A phenylalanine on one of the target's helices sits in the middle of this site, with side chains from the nanobody's CDR1 and CDR2 gathered around it. The target is a fungal HPt domain-containing protein, and the binder is a 120-residue VHH. All structures and outcomes here are computed, with each effect coming from a comparison of predicted interfaces rather than from an experiment.

Target: MTTFDQLLDMDDEDDHGFSFSIVSNYFEQAEATFKEMDTALNKGDLSELSRLGHFLKGSSAAIGLSKVKKTCERIQNIGNRQDGEERLTEAEALKRIESLLEQVKEEYAEAEAHLKSIYEEAR

Starting binder: QVQLQESGGGLVQPGGSLRLSCTASESIDDLSVMGWYRQISGKERELVARIAIAFDYTDYSDSVKGRFTITRDNTKNTVYLQMNSLKRGDTAVYYCNAFPLEDFSLPEIWGQGTQVTVSS

Predicted structure:
């Protein structure tokens, strides 16, 4: 049973209102967070990128989006100038986060389309 | 394993108020949904209120909407249930409940319960 299946199981029998509200809130939070990450990246603000990565990692985990979660975790860690065992310079960290931000936006778009299709079929 | 400890139950007159607390043994950021259920004598447990932790999204049963409020304090790893305008029908054992994040082999978590009695 996936995290998302668990969330669906919390709905009333014929009403996905609870899970749909959570997913809808996630879409709003994620899109706002991507804009904040763009701003932080333009300013070179690694601390803010780490905070935003941590935030979206938690939200993505809560609805079971593993790819988005994992990429956000890398952004969080790289914002602290760590990538696995590797210690990064500020310039190296910013360059990697720029690439990961592009990646996570693509992963998010795929997840958004998939989740929307689930609720359209349940109609 | 995360443990939940409820407090705040007691005896109260109709129209009165109580606040229940549920404190988790670990960070509530590791939980997906926390909530309150109640068991009225002779009935099955029923949902009272719940909160999706990551989203601060709350959901209430129709019987308590407008009277009960669920809130949280992450710094204390605690979720609260503010119960106002209490009625005799609210008499029950109230249980705190939580769902772990990301590990579906783990069962949902329950507290031991706290008695709320509404009587004159």
């Amino acid at each position: 049973m996936t995290t998302f299946d668990q969330l669906l199981d919390m709905d009333d029998e014929d009403d996905h209102g609870f899970s749909f509200s959570i997913v809808s809130n996630y879409f709003e939070q994620a899109e706002a967070t991507f804009k904040e990450m763009d701003t932080a990246l333009n300013k070179g603000d690694l601390s803010e990128l780490s905070r935003l990565g941590h935030f979206l990692k938690g939200s993505s985990a809560a609805i079971g989006l593993s790819k988005v979660k994992k990429t956000c975790e890398r952004i969080q860690n790289i914002g602290n100038r760590q990538d696995g065992e590797e210690r990064l310079t500020e310039a190296e960290a910013l360059k990697r986060i720029e690439s990961l931000l592009e990646q996570v936006k693509e992963e998010y778009a795929e997840a958004e389309a998939h989740l929307k299709s689930i609720y359209e079929e349940a109609r | 394993q995360v443990q939940l400890q409820e407090s705040g139950g007691g005896l109260v007159q109709p129209g009165g108020s109580l606040r229940l607390s549920c404190t988790a043994s670990e960070s509530i950021d590791d939980l997906s949904v926390m909530g309150w259920y109640r068991q009225i004598s002779g009935k099955e447990r029923e949902l009272v209120a719940r909160i999706a932790i990551a989203f601060d999204y709350t959901d209430y049963s129709d019987s308590v909407k407008g009277r009960f409020t669920i809130t949280r304090d992450n710094t204390k790893n605690t979720v609260y249930l503010q119960m106002n305008s209490l009625k005799r029908g609210d008499t029950a054992v109230y249980y705190c409940n939580a769902f772990p994040l990301e590990d579906f082999s783990l069962p949902e978590i329950w507290g031991q319960g706290t008695q709320v009695t509404v009587s004159s």

Numbering is sequential along each chain, with no antibody scheme. That phenylalanine is the target's Phe18, flanked by Met10 and Ile22. Each round edits the running best, initially the starting binder.

## Round 1

The edits are S32L/F99L/E102Q. Ser32 in CDR1 grazes the target's Met10, Phe99 in CDR3 rests against it, and Glu102 forms a salt bridge with the target's Lys69. The combination is predicted to weaken binding greatly. No reliable pose emerges, so losing the charge pair and disturbing the packing around Met10 both remain possible causes.

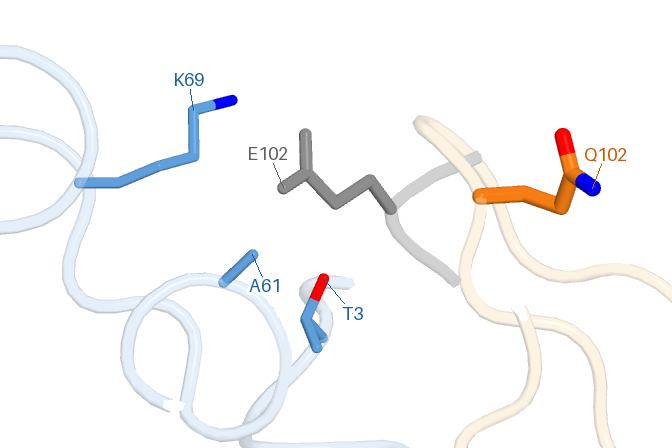
E102Q near the target's Thr3, Ala61 and Lys69, with the old side chain gray, the new one orange and target residues blue. In every panel, a dashed line is a polar contact in that particular model; the description keeps to bonds found in a majority of the models.

## Round 2

Next is V33I/A52K/F104W. Val33 contacts the target's Met10 and Phe18, Ala52 in CDR2 meets Ile22, and Phe104 lies along Met1, Thr2, Thr3 and Gln6. This variant is expected to bind far less strongly. The model cannot place it with confidence. A long, charged lysine against hydrophobic Ile22 is a plausible culprit, though it is not tested alone.

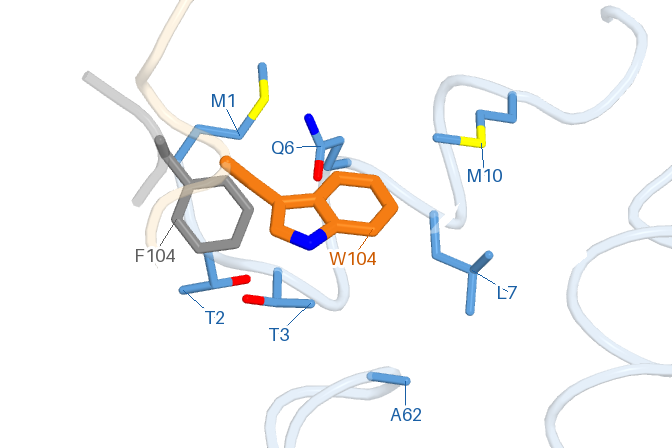
F104W, laid onto the earlier design's pose, near the target's Met1, Thr2, Thr3 and Gln6.

## Round 3

V33I now comes alone, enlarging the side chain that touches the target's Met10 and Phe18. The predicted hold is neither tighter nor looser, and the edit is not kept. Ile33 has the same partners, while the binder's Phe104 slips off the target's Met1 and Thr2. There seems to be room for an extra methyl group, which points to the other edits in round 2.

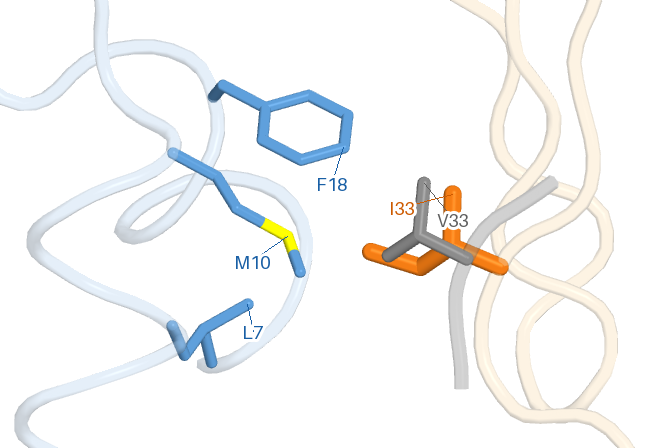
V33I beside the target's Leu7, Met10 and Phe18.

## Round 4

F55L/F104Y changes two rings. Phe55 in CDR2 nestles among the target's Ile22, Tyr26, Ser59, Ala62 and Ile63, while Phe104 covers its N-terminus. Relative to the running best, the result is a poorer binder in the prediction. Leu55 gains a backbone hydrogen bond to Gln29 but no longer reaches Ala62 or Ile63, and Tyr104 keeps only Thr3 and Gln6. Either loss of packing could be responsible.

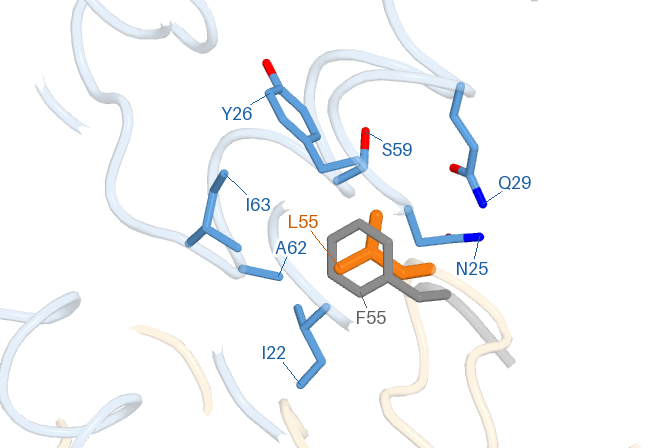
F55L among the target's Ile22, Tyr26, Gln29, Ser59, Ala62 and Ile63.

## Round 5

This round tries R50I/F55Y. Arg50 hydrogen-bonds to the backbone of the target's Met10 and leans on Phe18, and Phe55 occupies the pocket between Ile22 and Ile63. The computed association is strongly disfavored, with no dependable pose. Isoleucine cannot make arginine's hydrogen bond, and tyrosine adds a hydroxyl to a largely nonpolar pocket, so both edits are suspects.

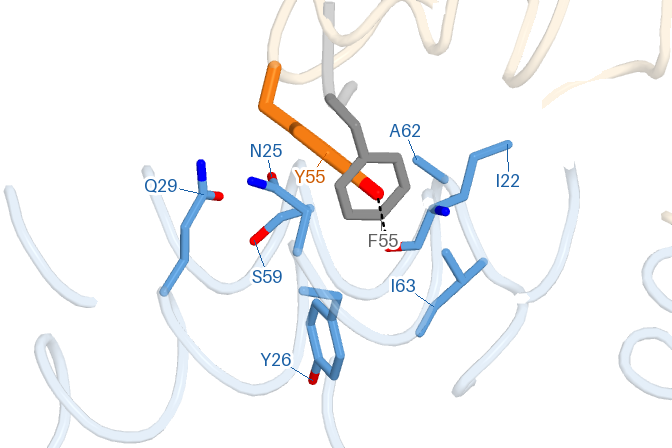
F55Y with the target's Ile22, Tyr26, Ser59, Ala62 and Ile63.

## Round 6

In S32G/F55D/F104L, the outgoing residues are Ser32 at the edge of the target's Met10, Phe55 in its pocket and Phe104 on the target's N-terminus. The variant is predicted to bind much worse than the running best. No convincing complex emerges. Burying a carboxylate where a phenyl ring sat should be costly, although the other edits may contribute.

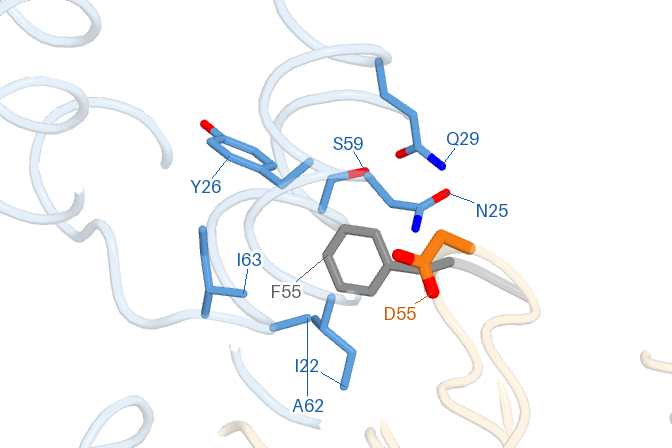
F55D, laid onto the earlier design's pose, among the target's Ile22, Tyr26, Ala62 and Ile63.

## Round 7

S105T alters a CDR3 serine with no lasting target contact. It leaves predicted binding essentially unchanged and is not kept. Thr105 also stays clear of the target, which probably explains the indifference.

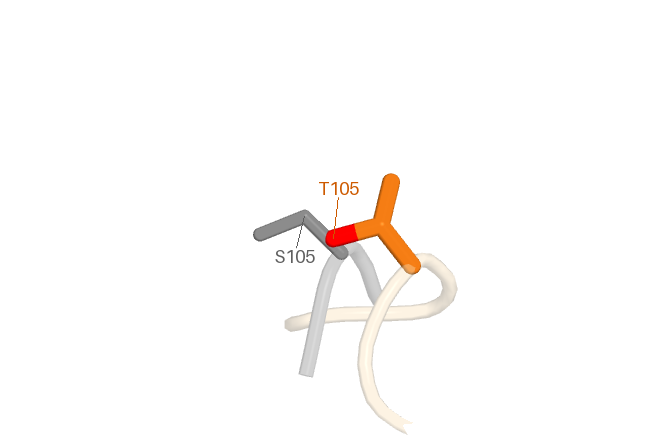
S105T, with no target residue near enough to draw.

## Round 8

The edits are F55L/D59W/F99H. Phe55 fills the pocket by the target's Ile22, Asp59 lies against Phe18, and Phe99 against Met10. This variant is expected to bind much less strongly. With all these patches altered and no trustworthy pose to inspect, no single edit can be blamed.

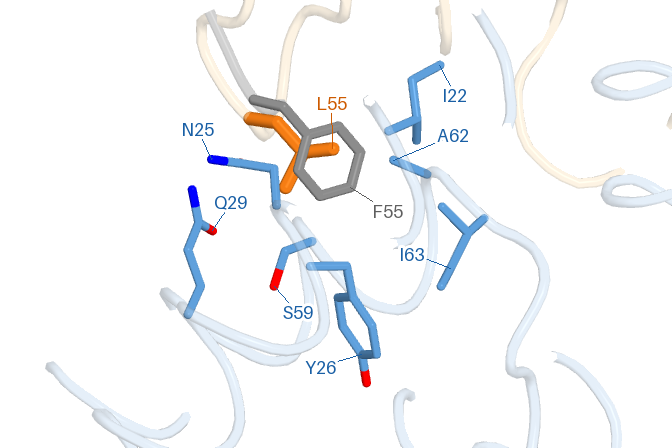
F55L near the target's Ile22, Tyr26, Ser59, Ala62 and Ile63.

## Round 9

P100V/F104K acts on CDR3, where Pro100 brushes the target's Gln6 and Phe104 spans Met1 to Gln6. The modelled hold is looser. Val100 still only brushes Gln6, and Lys104 finds no stable partner, though the binder's Leu101 picks up Thr3 and Gln6. Lysine may replace the ring with nothing useful, or the loop may miss proline's rigidity.

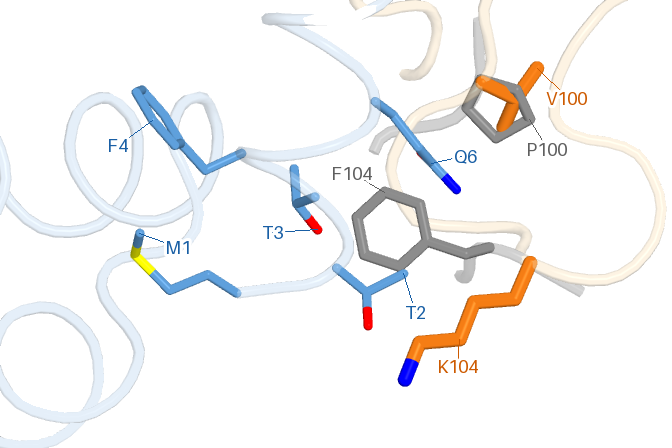
F104K and P100V beside the target's Met1, Thr2, Thr3, Phe4 and Gln6.

## Round 10

F104E/P107V replaces the same ring on the target's N-terminus, along with a proline that has no regular target contact. The pair makes a better binder in the prediction and becomes the running best. Glu104 merely grazes the target's Met1 and Val107 stays out of the interface, so the contacts do not explain the gain. The ring at 104 is apparently dispensable.

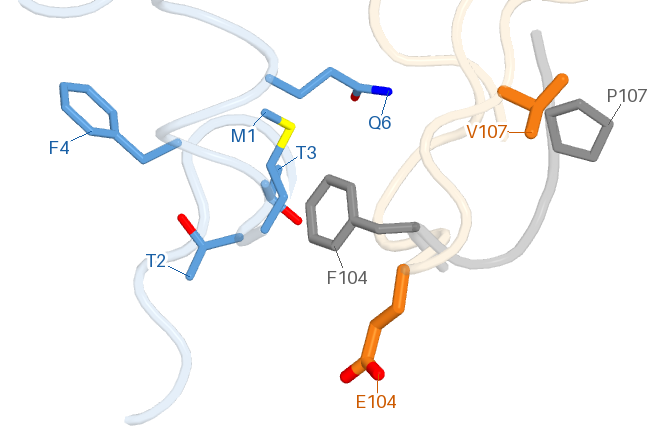
F104E and P107V near the target's Met1, Thr2, Thr3, Phe4 and Gln6.

## Round 11

On this new background comes V33I/A52F. Val33 touches the target's Met10 and Phe18, and Ala52 touches Ile22. The predicted association is heavily disfavored relative to the running best, and no pose is convincing. Since V33I was neutral earlier, the bulk added at 52 is the likelier cause.

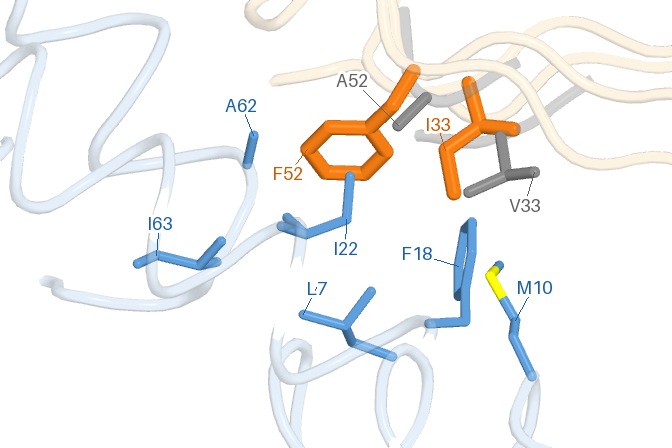
A52F and V33I with the target's Met10, Phe18, Ile22, Ala62 and Ile63.

## Round 12

The edits are V33I/Y57V/S105T. Val33 sits on the target's Met10 and Phe18, Tyr57 lies on Phe18 and Ser21 and hydrogen-bonds to the latter, and Ser105 has no steady partner. This variant is predicted to bind far better, and all three edits carry forward.

Val57 gives up the hydrogen bond but touches the target's Ile22 and Asn25 as well as Phe18 and Ser21. Ile33 keeps its partners, and Thr105 skims the N-terminus. Elsewhere, the binder's Ala54 and Glu104 gain backbone hydrogen bonds to Gln29 and Thr3 respectively, and its Leu101 trades Ala62 for Thr3. A compact valine may let CDR2 settle closer to the helix. Y57V is never isolated, however, and its companions were neutral only on the starting background.

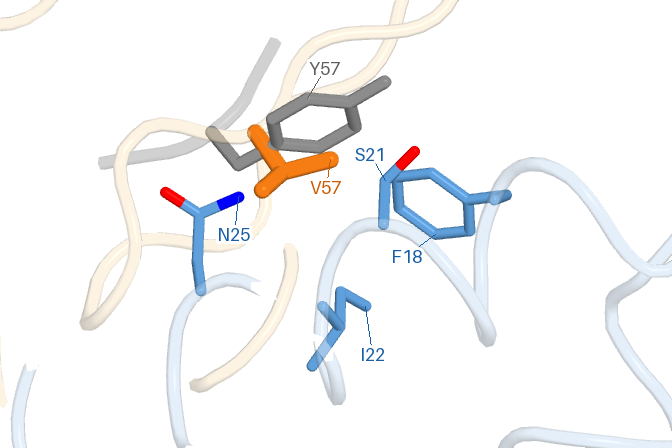
Y57V against the target's Phe18, Ser21, Ile22 and Asn25.

## Round 13

A52F is tried alone, replacing the methyl group that meets the target's Ile22. It is predicted to weaken binding sharply. Phe52 reaches Ala62 and Ile63 too, but the binder's Phe55 loses Ala62, Ile33 loses Phe18, and Ala54 loses its bond to Gln29. The new ring seems to compete for Phe55's pocket and dislodge its neighbors.

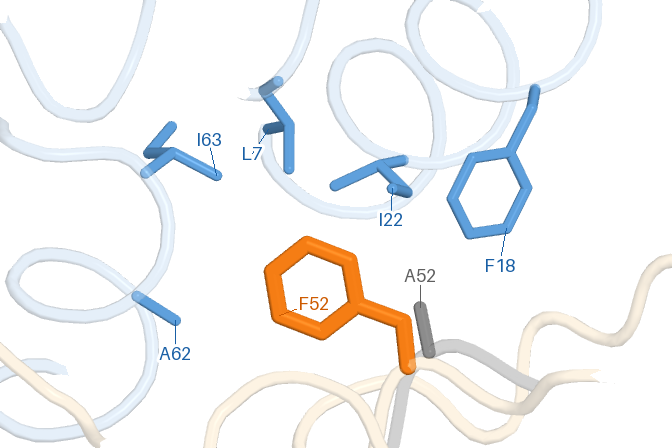
A52F among the target's Phe18, Ile22, Ala62 and Ile63.

## Round 14

Next is A54L/F99Y. Ala54 has a backbone hydrogen bond with the target's Gln29, and Phe99 rests on Met10. The variant is expected to bind about as strongly, so the running best stays. Leu54 keeps the bond and adds Gly58, while Tyr99 remains on Met10. The binder's Arg50 gains packing on Met10, Leu101 moves from Thr3 to Gly58 and Ala62, and Glu104 loses a hydrogen bond to the target's Ser66. Gains and losses may cancel.

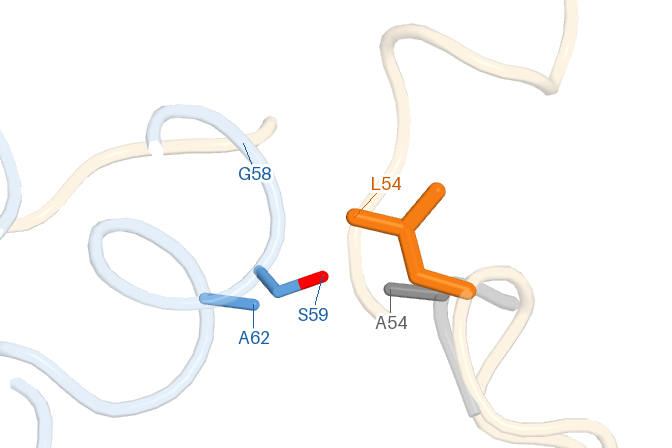
A54L near the target's Gly58, Ser59 and Ala62.

## Round 15

A54L now comes alone, at the alanine bonded to the target's Gln29. The computed hold is tighter, making this the running best. Leu54 preserves that bond, and the binder's Phe55 gains a backbone hydrogen bond to the target's Asn25. Leucine may help by adjusting how the loop sits, since it adds no steady packing here. By comparison, F99Y appears to have offset the benefit in round 14.

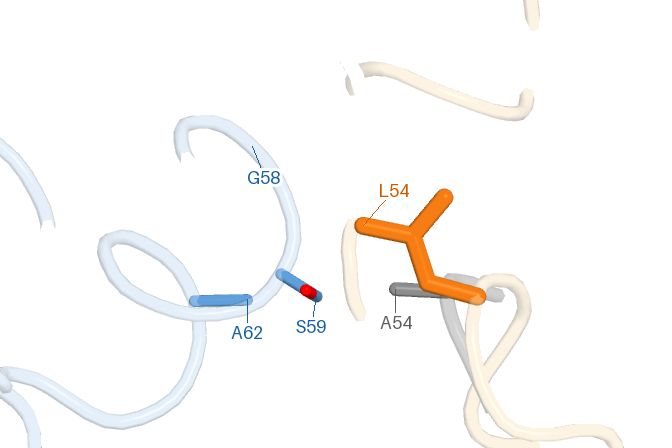
A54L alongside the target's Gly58, Ser59 and Ala62.

## Round 16

F55M replaces the ring that now contacts the target's Ile22, Asn25, Tyr26, Ser59, Ala62 and Ile63. It makes a poorer binder in the prediction. Met55 keeps the backbone bond to Asn25 but, like leucine earlier, misses Ala62 and Ile63. The binder's Leu101 picks up Ala62, while Glu104 loses Ser66 and Leu106 loses Leu7. Hydrophobicity alone seems insufficient without the ring's breadth.

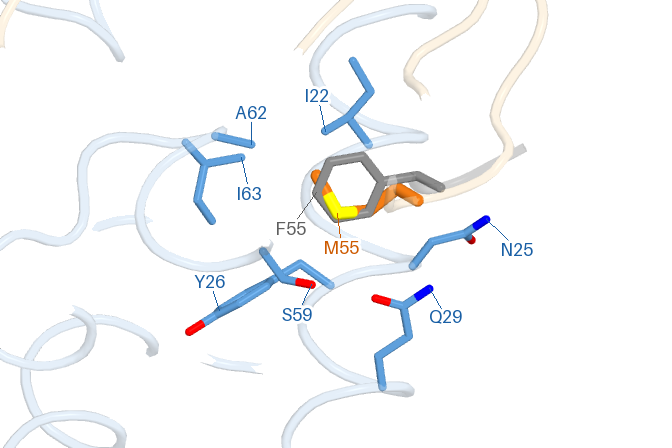
F55M among the target's Ile22, Asn25, Tyr26, Ser59, Ala62 and Ile63.

## Round 17

The edits are I33L/L54V/F55V. Ile33 contacts the target's Met10 and Phe18, Leu54 bonds to Gln29, and Phe55 fills its pocket. The modelled association is strongly disfavored. Leu33 keeps its partners, but Val54 exchanges the Gln29 bond for contact with Gly58 and Ser59. Val55 touches Ile22, Asn25, Tyr26 and Gln29, losing Ser59, Ala62, Ile63 and the Asn25 bond. The binder's Ser32 and Leu101 reach Ala62, but probably cannot make up for an underfilled pocket and the missing bonds.

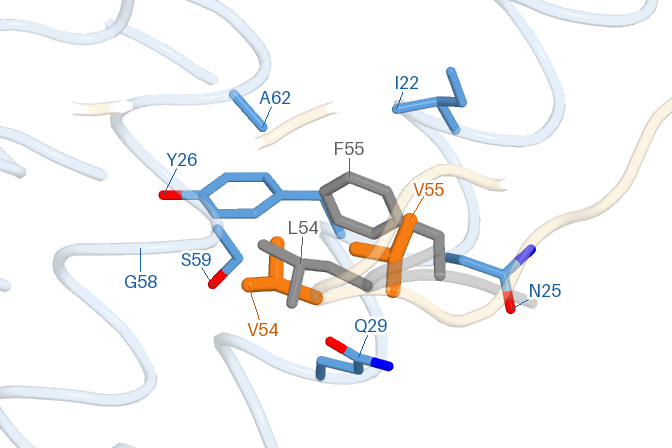
F55V and L54V with the target's Ile22, Asn25, Tyr26, Gln29, Gly58 and Ser59.

## Round 18

F99Y/D103E/E104D edits CDR3. Phe99 lies on the target's Met10, Asp103 has no regular partner, and Glu104 hydrogen-bonds to Ser66 and, through backbone interactions, to Thr3. The variant is predicted to bind worse and is not kept. Tyr99 stays on Met10, Glu103 grazes Thr3, and Asp104 holds Thr3 but loses Ser66. The binder's Ala52 gains Phe18, Leu101 gains Ala62, and Phe55 touches Gln29 but loses its Asn25 bond. Aspartate may be too short, though the Ser66 bond also vanished with F99Y in round 14.

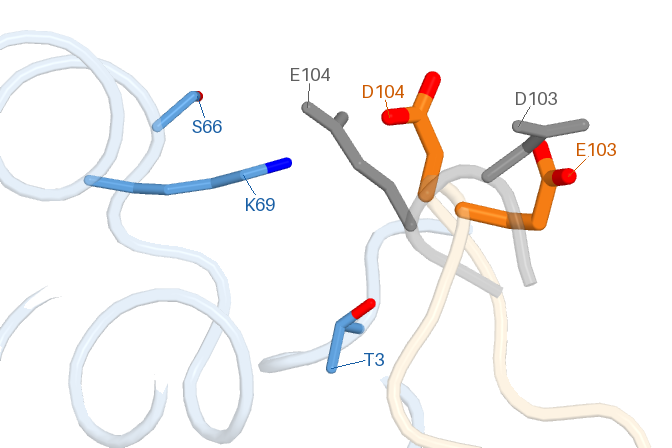
E104D and D103E near the target's Thr3, Ser66 and Lys69.

## What the target wants

The best design is the one from round 15, carrying V33I/A54L/Y57V/F104E/S105T/P107V. It has a confidently modelled interface and is predicted to bind far better than the start.

Final binder: QVQLQESGGGLVQPGGSLRLSCTASESIDDLSIMGWYRQISGKERELVARIAILFDVTDYSDSVKGRFTITRDNTKNTVYLQMNSLKRGDTAVYYCNAFPLEDETLVEIWGQGTQVTVSS

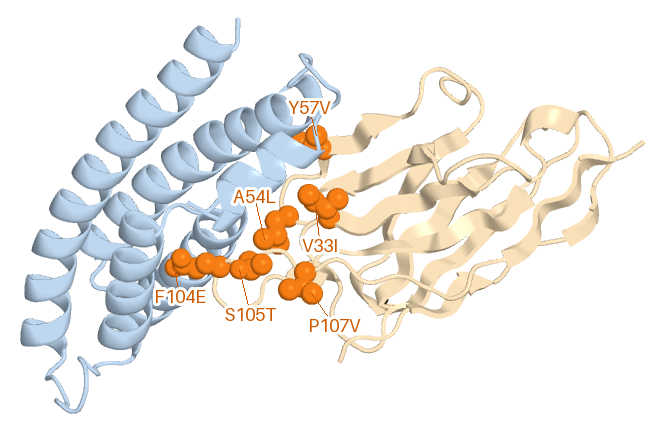
The final complex, with the target pale blue, the binder pale orange and side chains that differ from the start as orange spheres.

The predictions favor a closely fitted CDR2. They prefer phenylalanine at binder position 55, spanning the pocket from the target's Ile22 and Tyr26 to Ala62 and Ile63. Beside it they favor a small residue at 52, leucine at 54 and probably a compact valine at 57, with backbone hydrogen bonds to the target's Asn25 and Gln29.

Around the target's Met10 and Phe18, the favored design has isoleucine at 33, where valine also serves, and retains Arg50, Asp59 and Phe99, though none of these three is edited alone. In CDR3, Leu101 rests on the target's Ala61, Leu106 lies on Thr3, Gln6 and Leu7, and glutamate at 104 bonds to Thr3 and Ser66.

The predictions argue most clearly against bulk at 52 and against giving up the phenyl ring at 55. More tentatively, they disfavor tyrosine at 99 and lysine or aspartate at 104.